# Designing a minibinder for a Brevundimonas YCII-related protein

The target is a YCII-related domain-containing protein from Brevundimonas, possibly a single domain of it. The site combines a largely hydrophobic beta-strand surface with neighboring loops and several charged side chains.

Target sequence: MKTYFCFIESDVMGTPHVEPLMAQTDAEALAEAAALLRTHASGIAAHVLCGEDRIGTVRPPTRPDAEPDETIPV

Starting binder, 73 residues: SKIEREFLQFLTREAPPPDFTRADGEQAYLDFVREKKKEGISEEETRISRSMLLQMIKAVRVYWRDARARHNQ

The binder's helix 1 lies along target residues Thr15 to Pro20, while its helix 3 crosses the target's Phe5, Phe7 and Leu49. Every structure here, and every gain, loss or tie, is computed rather than measured. Each candidate makes one replacement in the parent, the best binder so far.

## The rim of the site and helix 1

Problem: What happens to binding when A67V is introduced in helix 3?

Solution: Predicted binding stays put. Binder Ala67 only grazes target Met13, and the larger valine finds no lasting contact. New interactions elsewhere, including a salt bridge from binder Lys58 to target Glu52, bring no net benefit, so alanine stays.

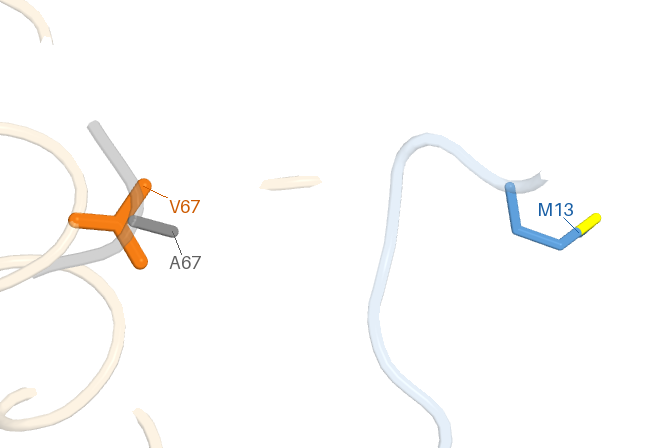
A67V beside target Met13, with the old side chain in gray, the new one in orange and the target in blue. These views use one predicted model apiece and draw its polar contacts as dashes; the text goes by what most predictions agree on, which may be fewer bonds.

Problem: Suppose E43D is swapped into a binder loop. Would that be an upgrade?

Solution: No, the prediction is more of a wash. Aspartate keeps the negative charge on a shorter side chain, and neither residue steadily touches the target. The parent is unchanged.

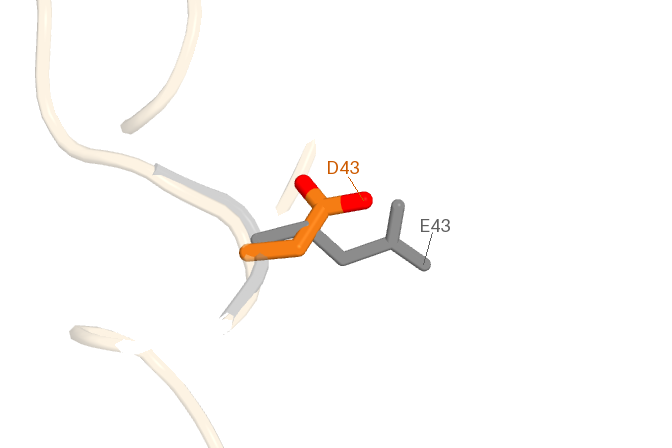
E43D, with no target residue near enough to draw.

Problem: Does the T12V variant, altered in helix 1, gain or lose affinity?

Solution: Neither; computed affinity is about the same. Binder Thr12 rests against target Val18. Valine trades the hydroxyl for a methyl group and also reaches target Thr15 and Pro16, but the broader contact does not displace the parent.

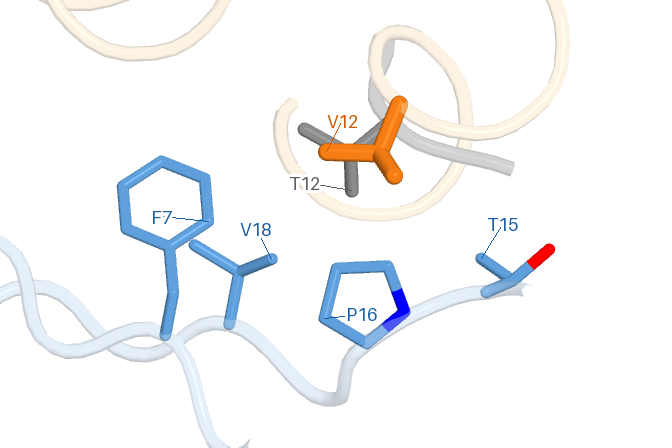
T12V among target Phe7, Thr15, Pro16 and Val18.

Problem: What happens to binding with T12I at the same position?

Solution: Modelled binding holds steady. Isoleucine meets target Phe7, Thr15 and Pro16 while giving up Val18. This position appears to accept all three beta-branched side chains, polar or not, and threonine remains.

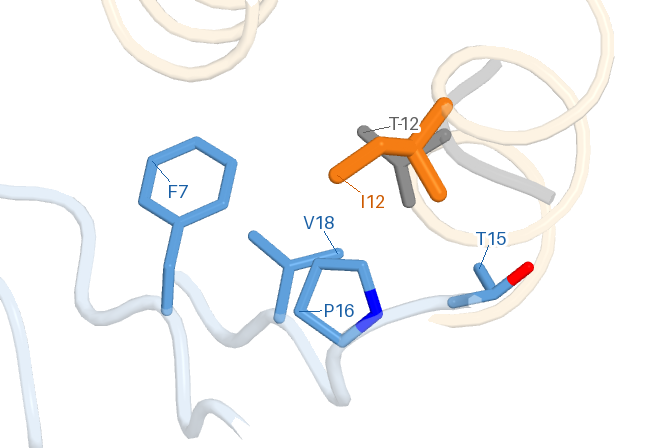
T12I among target Phe7, Thr15, Pro16 and Val18.

## Helix 3 beside target Leu49 to Glu52

Problem: Suppose V62T goes into helix 3. Would binding improve?

Solution: No, it is predicted to be a tie. Binder Val62 touches target Leu49 and Glu52, whereas threonine keeps only Leu49. Their similar shapes may explain the tolerance. The parent keeps valine.

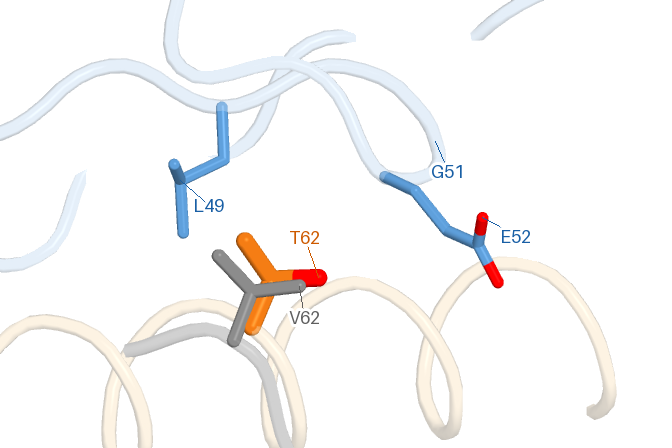
V62T near target Leu49, Gly51 and Glu52.

Problem: Does A59S, in the middle of helix 3, gain or lose affinity?

Solution: It gains predicted affinity. Binder Ala59 sits against target Phe5 and Phe7. Serine preserves that packing, reaches target Leu49, and hydrogen-bonds to the backbone of target Gly51 through both its hydroxyl and its own backbone. It seems small enough to fit beside the rings while securing the adjacent loop. Although binder Thr12 loses touch with target Val18, this candidate becomes the parent.

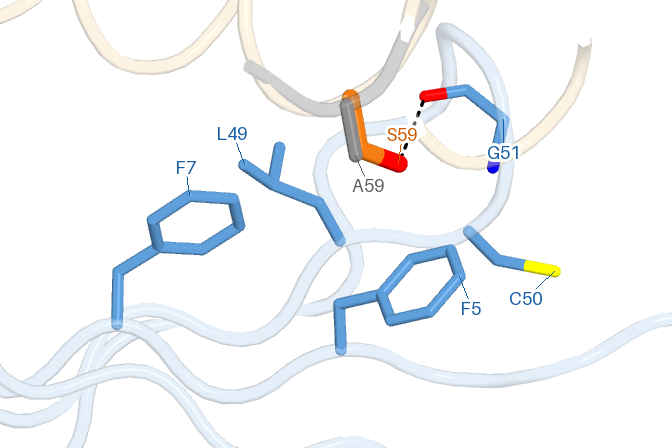
A59S with target Phe5, Phe7, Leu49, Cys50 and Gly51.

Problem: What does the neighboring replacement K58R do to binding?

Solution: Binding is expected to stay level. Binder Lys58 lies against target Gly51 and Glu52, and arginine, also long and positive, does the same. Lysine is retained.

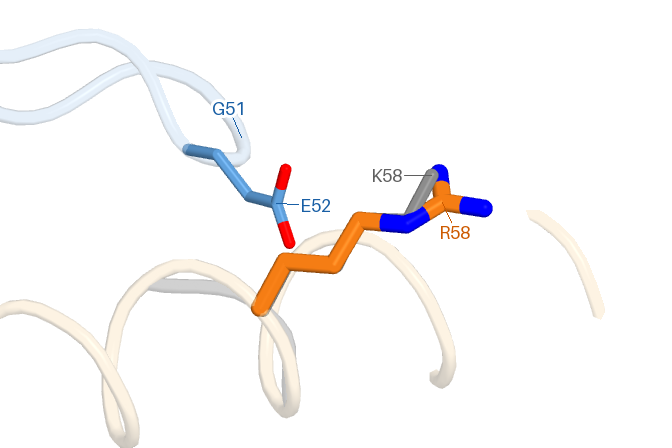
K58R beside target Gly51 and Glu52.

## The scaffold behind the interface

Problem: Suppose R47G is made in a binder loop. Is that an upgrade?

Solution: No, it is a predicted downgrade. Neither binder Arg47 nor glycine has a steady target contact, so direct contacts do not explain the loss. Glycine's flexibility might loosen the approach to helix 3. The parent keeps arginine.

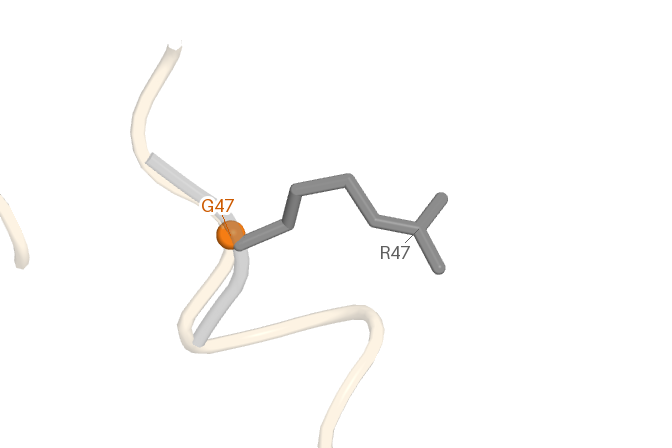
R47G, with no target residue close enough to show.

Problem: Does the loop variant E45D gain or lose affinity?

Solution: Neither, according to the prediction. Binder Glu45 does not engage the target, and nor does the shorter aspartate. Binder Thr12 regains target Val18 without evident benefit, and the parent stands.

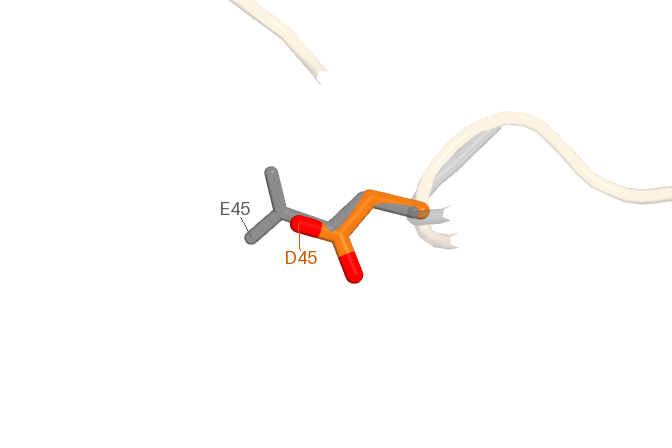
E45D, with no target residue within drawing range.

Problem: What happens to binding when E35L enters helix 2?

Solution: Computed binding hardly moves. An acidic side chain becomes hydrophobic, but neither holds on to the target. Binder Gln9 exchanges packing against target Val18 for a hydrogen bond to the backbone of target Pro16. The replacement is not kept.

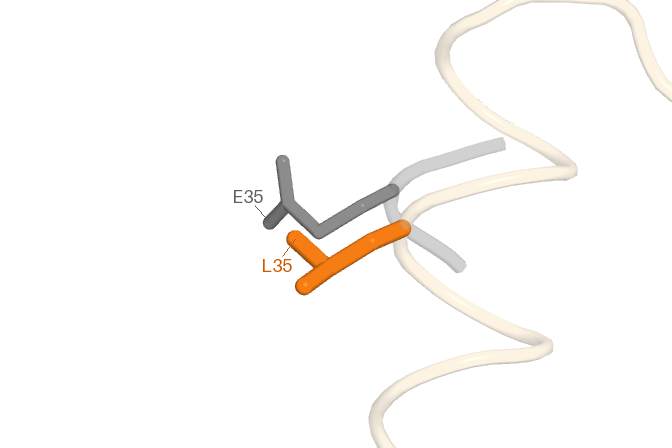
E35L, too far from the target for its residues to appear.

## The C-terminal stretch of helix 3

Problem: Suppose Y63N is swapped in. Would that help binding?

Solution: No, it is a large predicted downgrade. The ring of binder Tyr63 nestles against target Phe7, Pro16 and His47. With asparagine, the binder cannot be placed reliably on the target, so its new contacts are unknown. A small polar amide probably cannot stand in for that broad aromatic surface. Tyrosine stays.

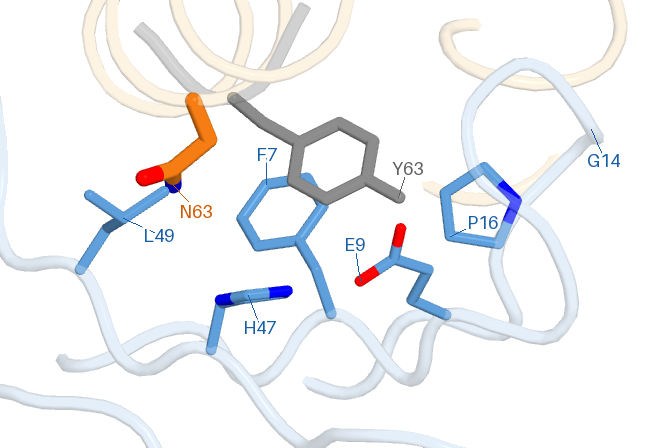
Y63N laid onto the parent's pose, with target Phe7, Glu9, Gly14, Pro16, His47 and Leu49.

Problem: Does the R70P variant gain or lose affinity?

Solution: It loses a great deal of predicted affinity. Binder Arg70 forms a salt bridge with target Glu9, while proline makes no stable contact. Binder Gln9, Arg13 and Arg68 also shed interactions. Proline removes the charge and tends to disrupt helices, and this candidate alone cannot separate those effects. It is dropped.

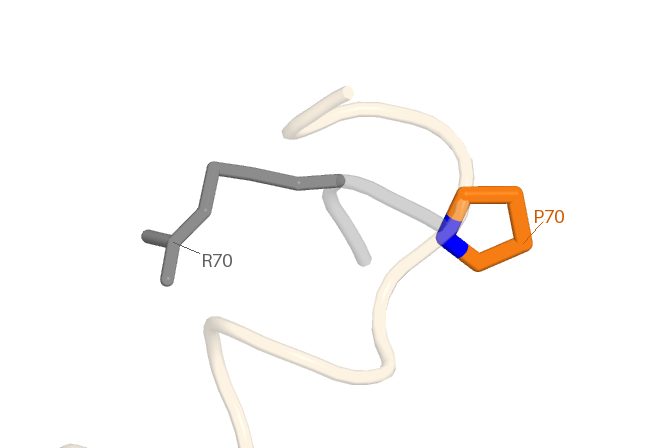
R70P, with the parent laid onto the new pose and no target residue near enough to draw.

Problem: What happens to binding with R70L instead?

Solution: Modelled binding falls sharply. Leucine loses the bridge to target Glu9 and finds no substitute, while binder Arg68 and His71 let go of target Met13. Because leucine suits helices well, the missing salt bridge looks a likelier common cause than helix damage. The parent is retained.

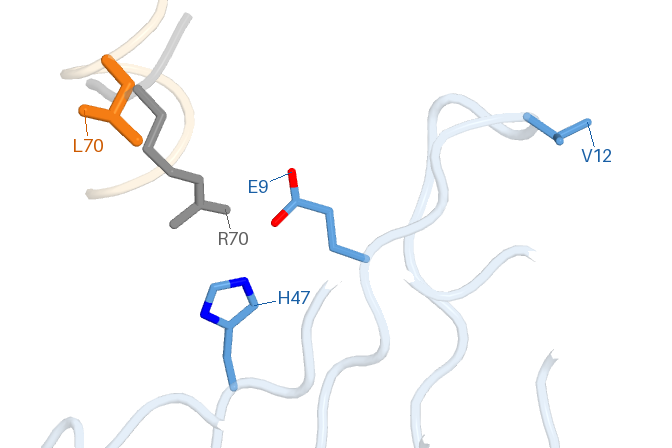
R70L near target Glu9, Val12 and His47.

Problem: Suppose the replacement is R70Y. Would that be an upgrade?

Solution: No, the prediction is far worse. Tyrosine offers bulk and a hydroxyl but settles on no target residue, and binder Gln9, Arg13 and Arg68 again lose contacts. All three replacements are consistent with a need for positive charge within reach of target Glu9, so arginine remains.

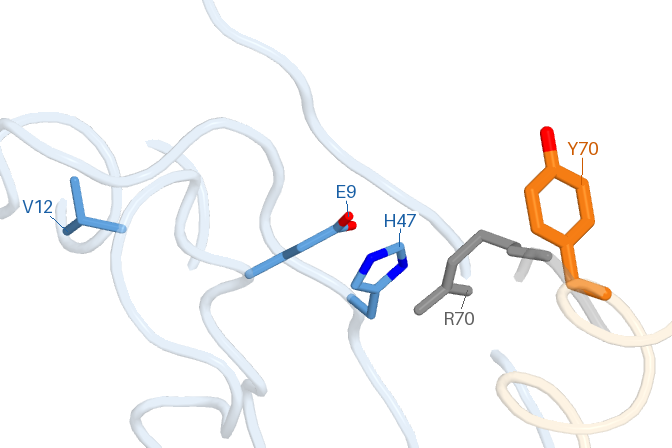
R70Y near target Glu9, Val12 and His47.

Problem: Does A67G gain or lose affinity for the target?

Solution: It loses heavily in computed affinity. Binder Ala67 just brushes target Val12 and Met13, and glycine has no steady contact. Over in helix 1, binder Gln9 and Arg13 lose their hydrogen bonds to target Val18 and Thr15, respectively. Since valine is tolerated here in the starting design without a lasting contact, the likely cause is that glycine destabilizes helix 3 and shifts the fit. Alanine is kept.

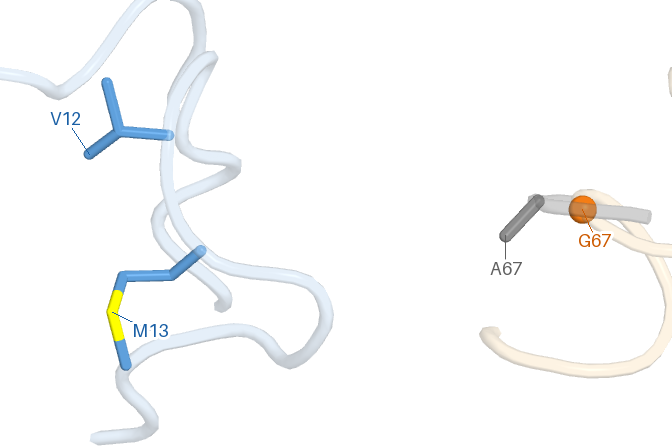
A67G beside target Val12 and Met13.

## The end of helix 1 and the middle of helix 3

Problem: What happens to binding when P16K is introduced in the binder's helix 1?

Solution: Predicted binding increases greatly. Binder Pro16 has no steady partner, but lysine lies against target Met13 and hydrogen-bonds to its backbone. A long, flexible side chain with an amine tip plausibly suits this loop, although removing proline may also matter. Binder Arg13 loses its hydrogen bond to target Thr15, while binder Gln9, Trp64 and Arg70 gain contacts with target Pro16, Thr15 and His47, respectively. This candidate, which also carries A59S, becomes the parent.

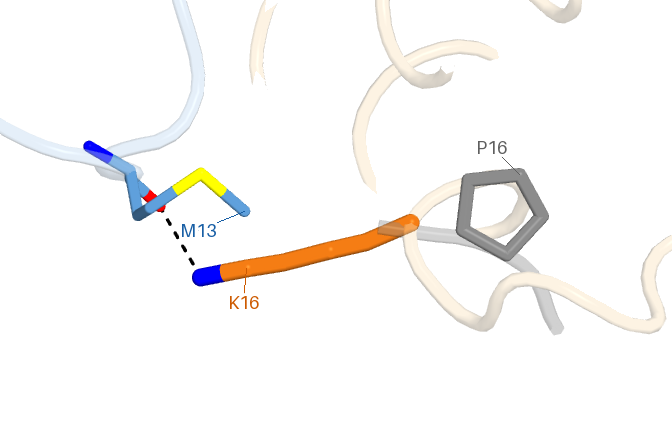
P16K beside target Met13.

Problem: Suppose S59A restores the original residue in helix 3. Is that an upgrade?

Solution: No, it is a computed downgrade. Alanine still touches target Phe5 and Phe7, but the hydrogen bonds to target Gly51 disappear, and binder Lys16 loses its hold on target Met13. Serine outperforms alanine in both backgrounds, which supports a role for its hydroxyl. The parent keeps serine.

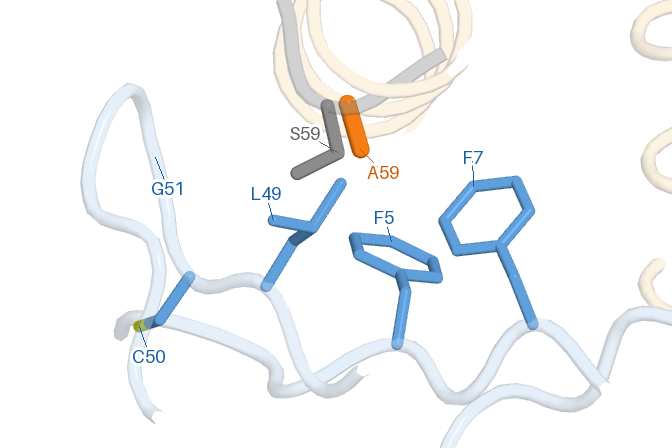
S59A with target Phe5, Phe7, Leu49, Cys50 and Gly51.

Problem: Does the S59K variant gain or lose affinity?

Solution: Its expected affinity drops steeply. Lysine touches target Phe5 and Cys50 but forfeits target Phe7 and the Gly51 hydrogen bonds. Binder Leu8 also comes away from target Glu19 and Pro20, suggesting that the long side chain pushes the binder out of position. A new salt bridge from binder Lys58 to target Glu52 does not compensate, and the parent stands.

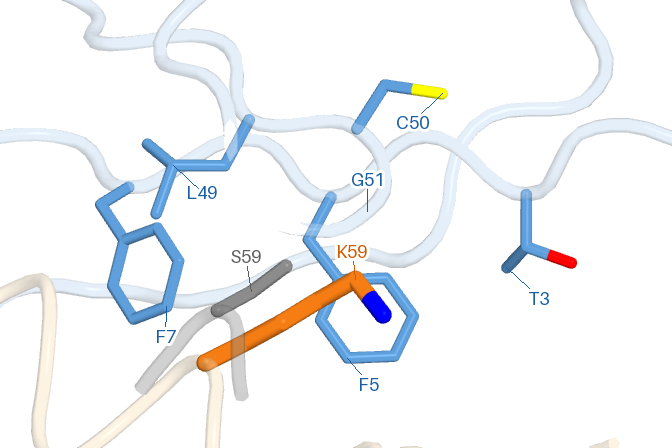
S59K with target Thr3, Phe5, Phe7, Leu49, Cys50 and Gly51.

## The whole interface

The best design overall carries A59S and P16K. It is predicted to bind far better than the starting design, and its interface is modelled with confidence.

Final binder: SKIEREFLQFLTREAKPPDFTRADGEQAYLDFVREKKKEGISEEETRISRSMLLQMIKSVRVYWRDARARHNQ

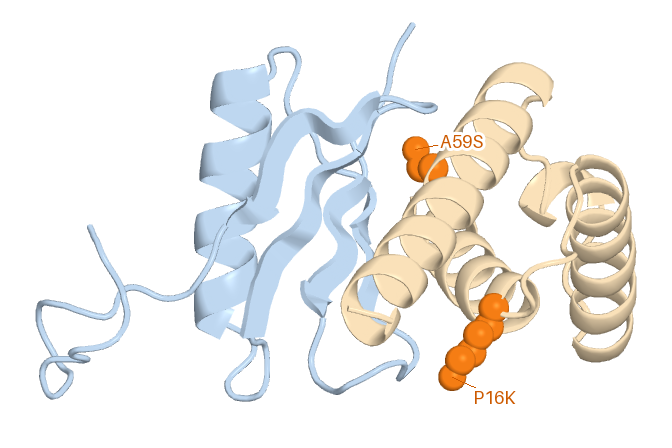
The final complex, with the target in pale blue, the binder in pale orange and the side chains from P16K and A59S as orange spheres.

The predictions favor a binder that covers the target's hydrophobic strands and hydrogen-bonds to the backbone of the flanking loops. On the binder, that means a small hydroxyl-bearing Ser59 for target Gly51, an aromatic Tyr63 against target Phe7, Pro16 and His47, a long, positive Arg70 for target Glu9, and Lys16 reaching target Met13.

Binder Leu8, Met52, Met56, Val60 and Trp64 supply further hydrophobic packing in the model, while binder Arg5 and Asp66 pair with target Glu19 and Arg54, respectively. No candidate varies these positions, so their importance is inferred from the structure alone.

The predictions tolerate the conservative replacements tried at binder positions 12, 43, 45, 58 and 62, as well as leucine at 35 and valine at 67, but reward none of them. They favor avoiding a long side chain such as lysine at 59, loss of the ring at 63, uncharged residues at 70, and glycine at 47 or 67, even though those last two positions have little or no contact with the target.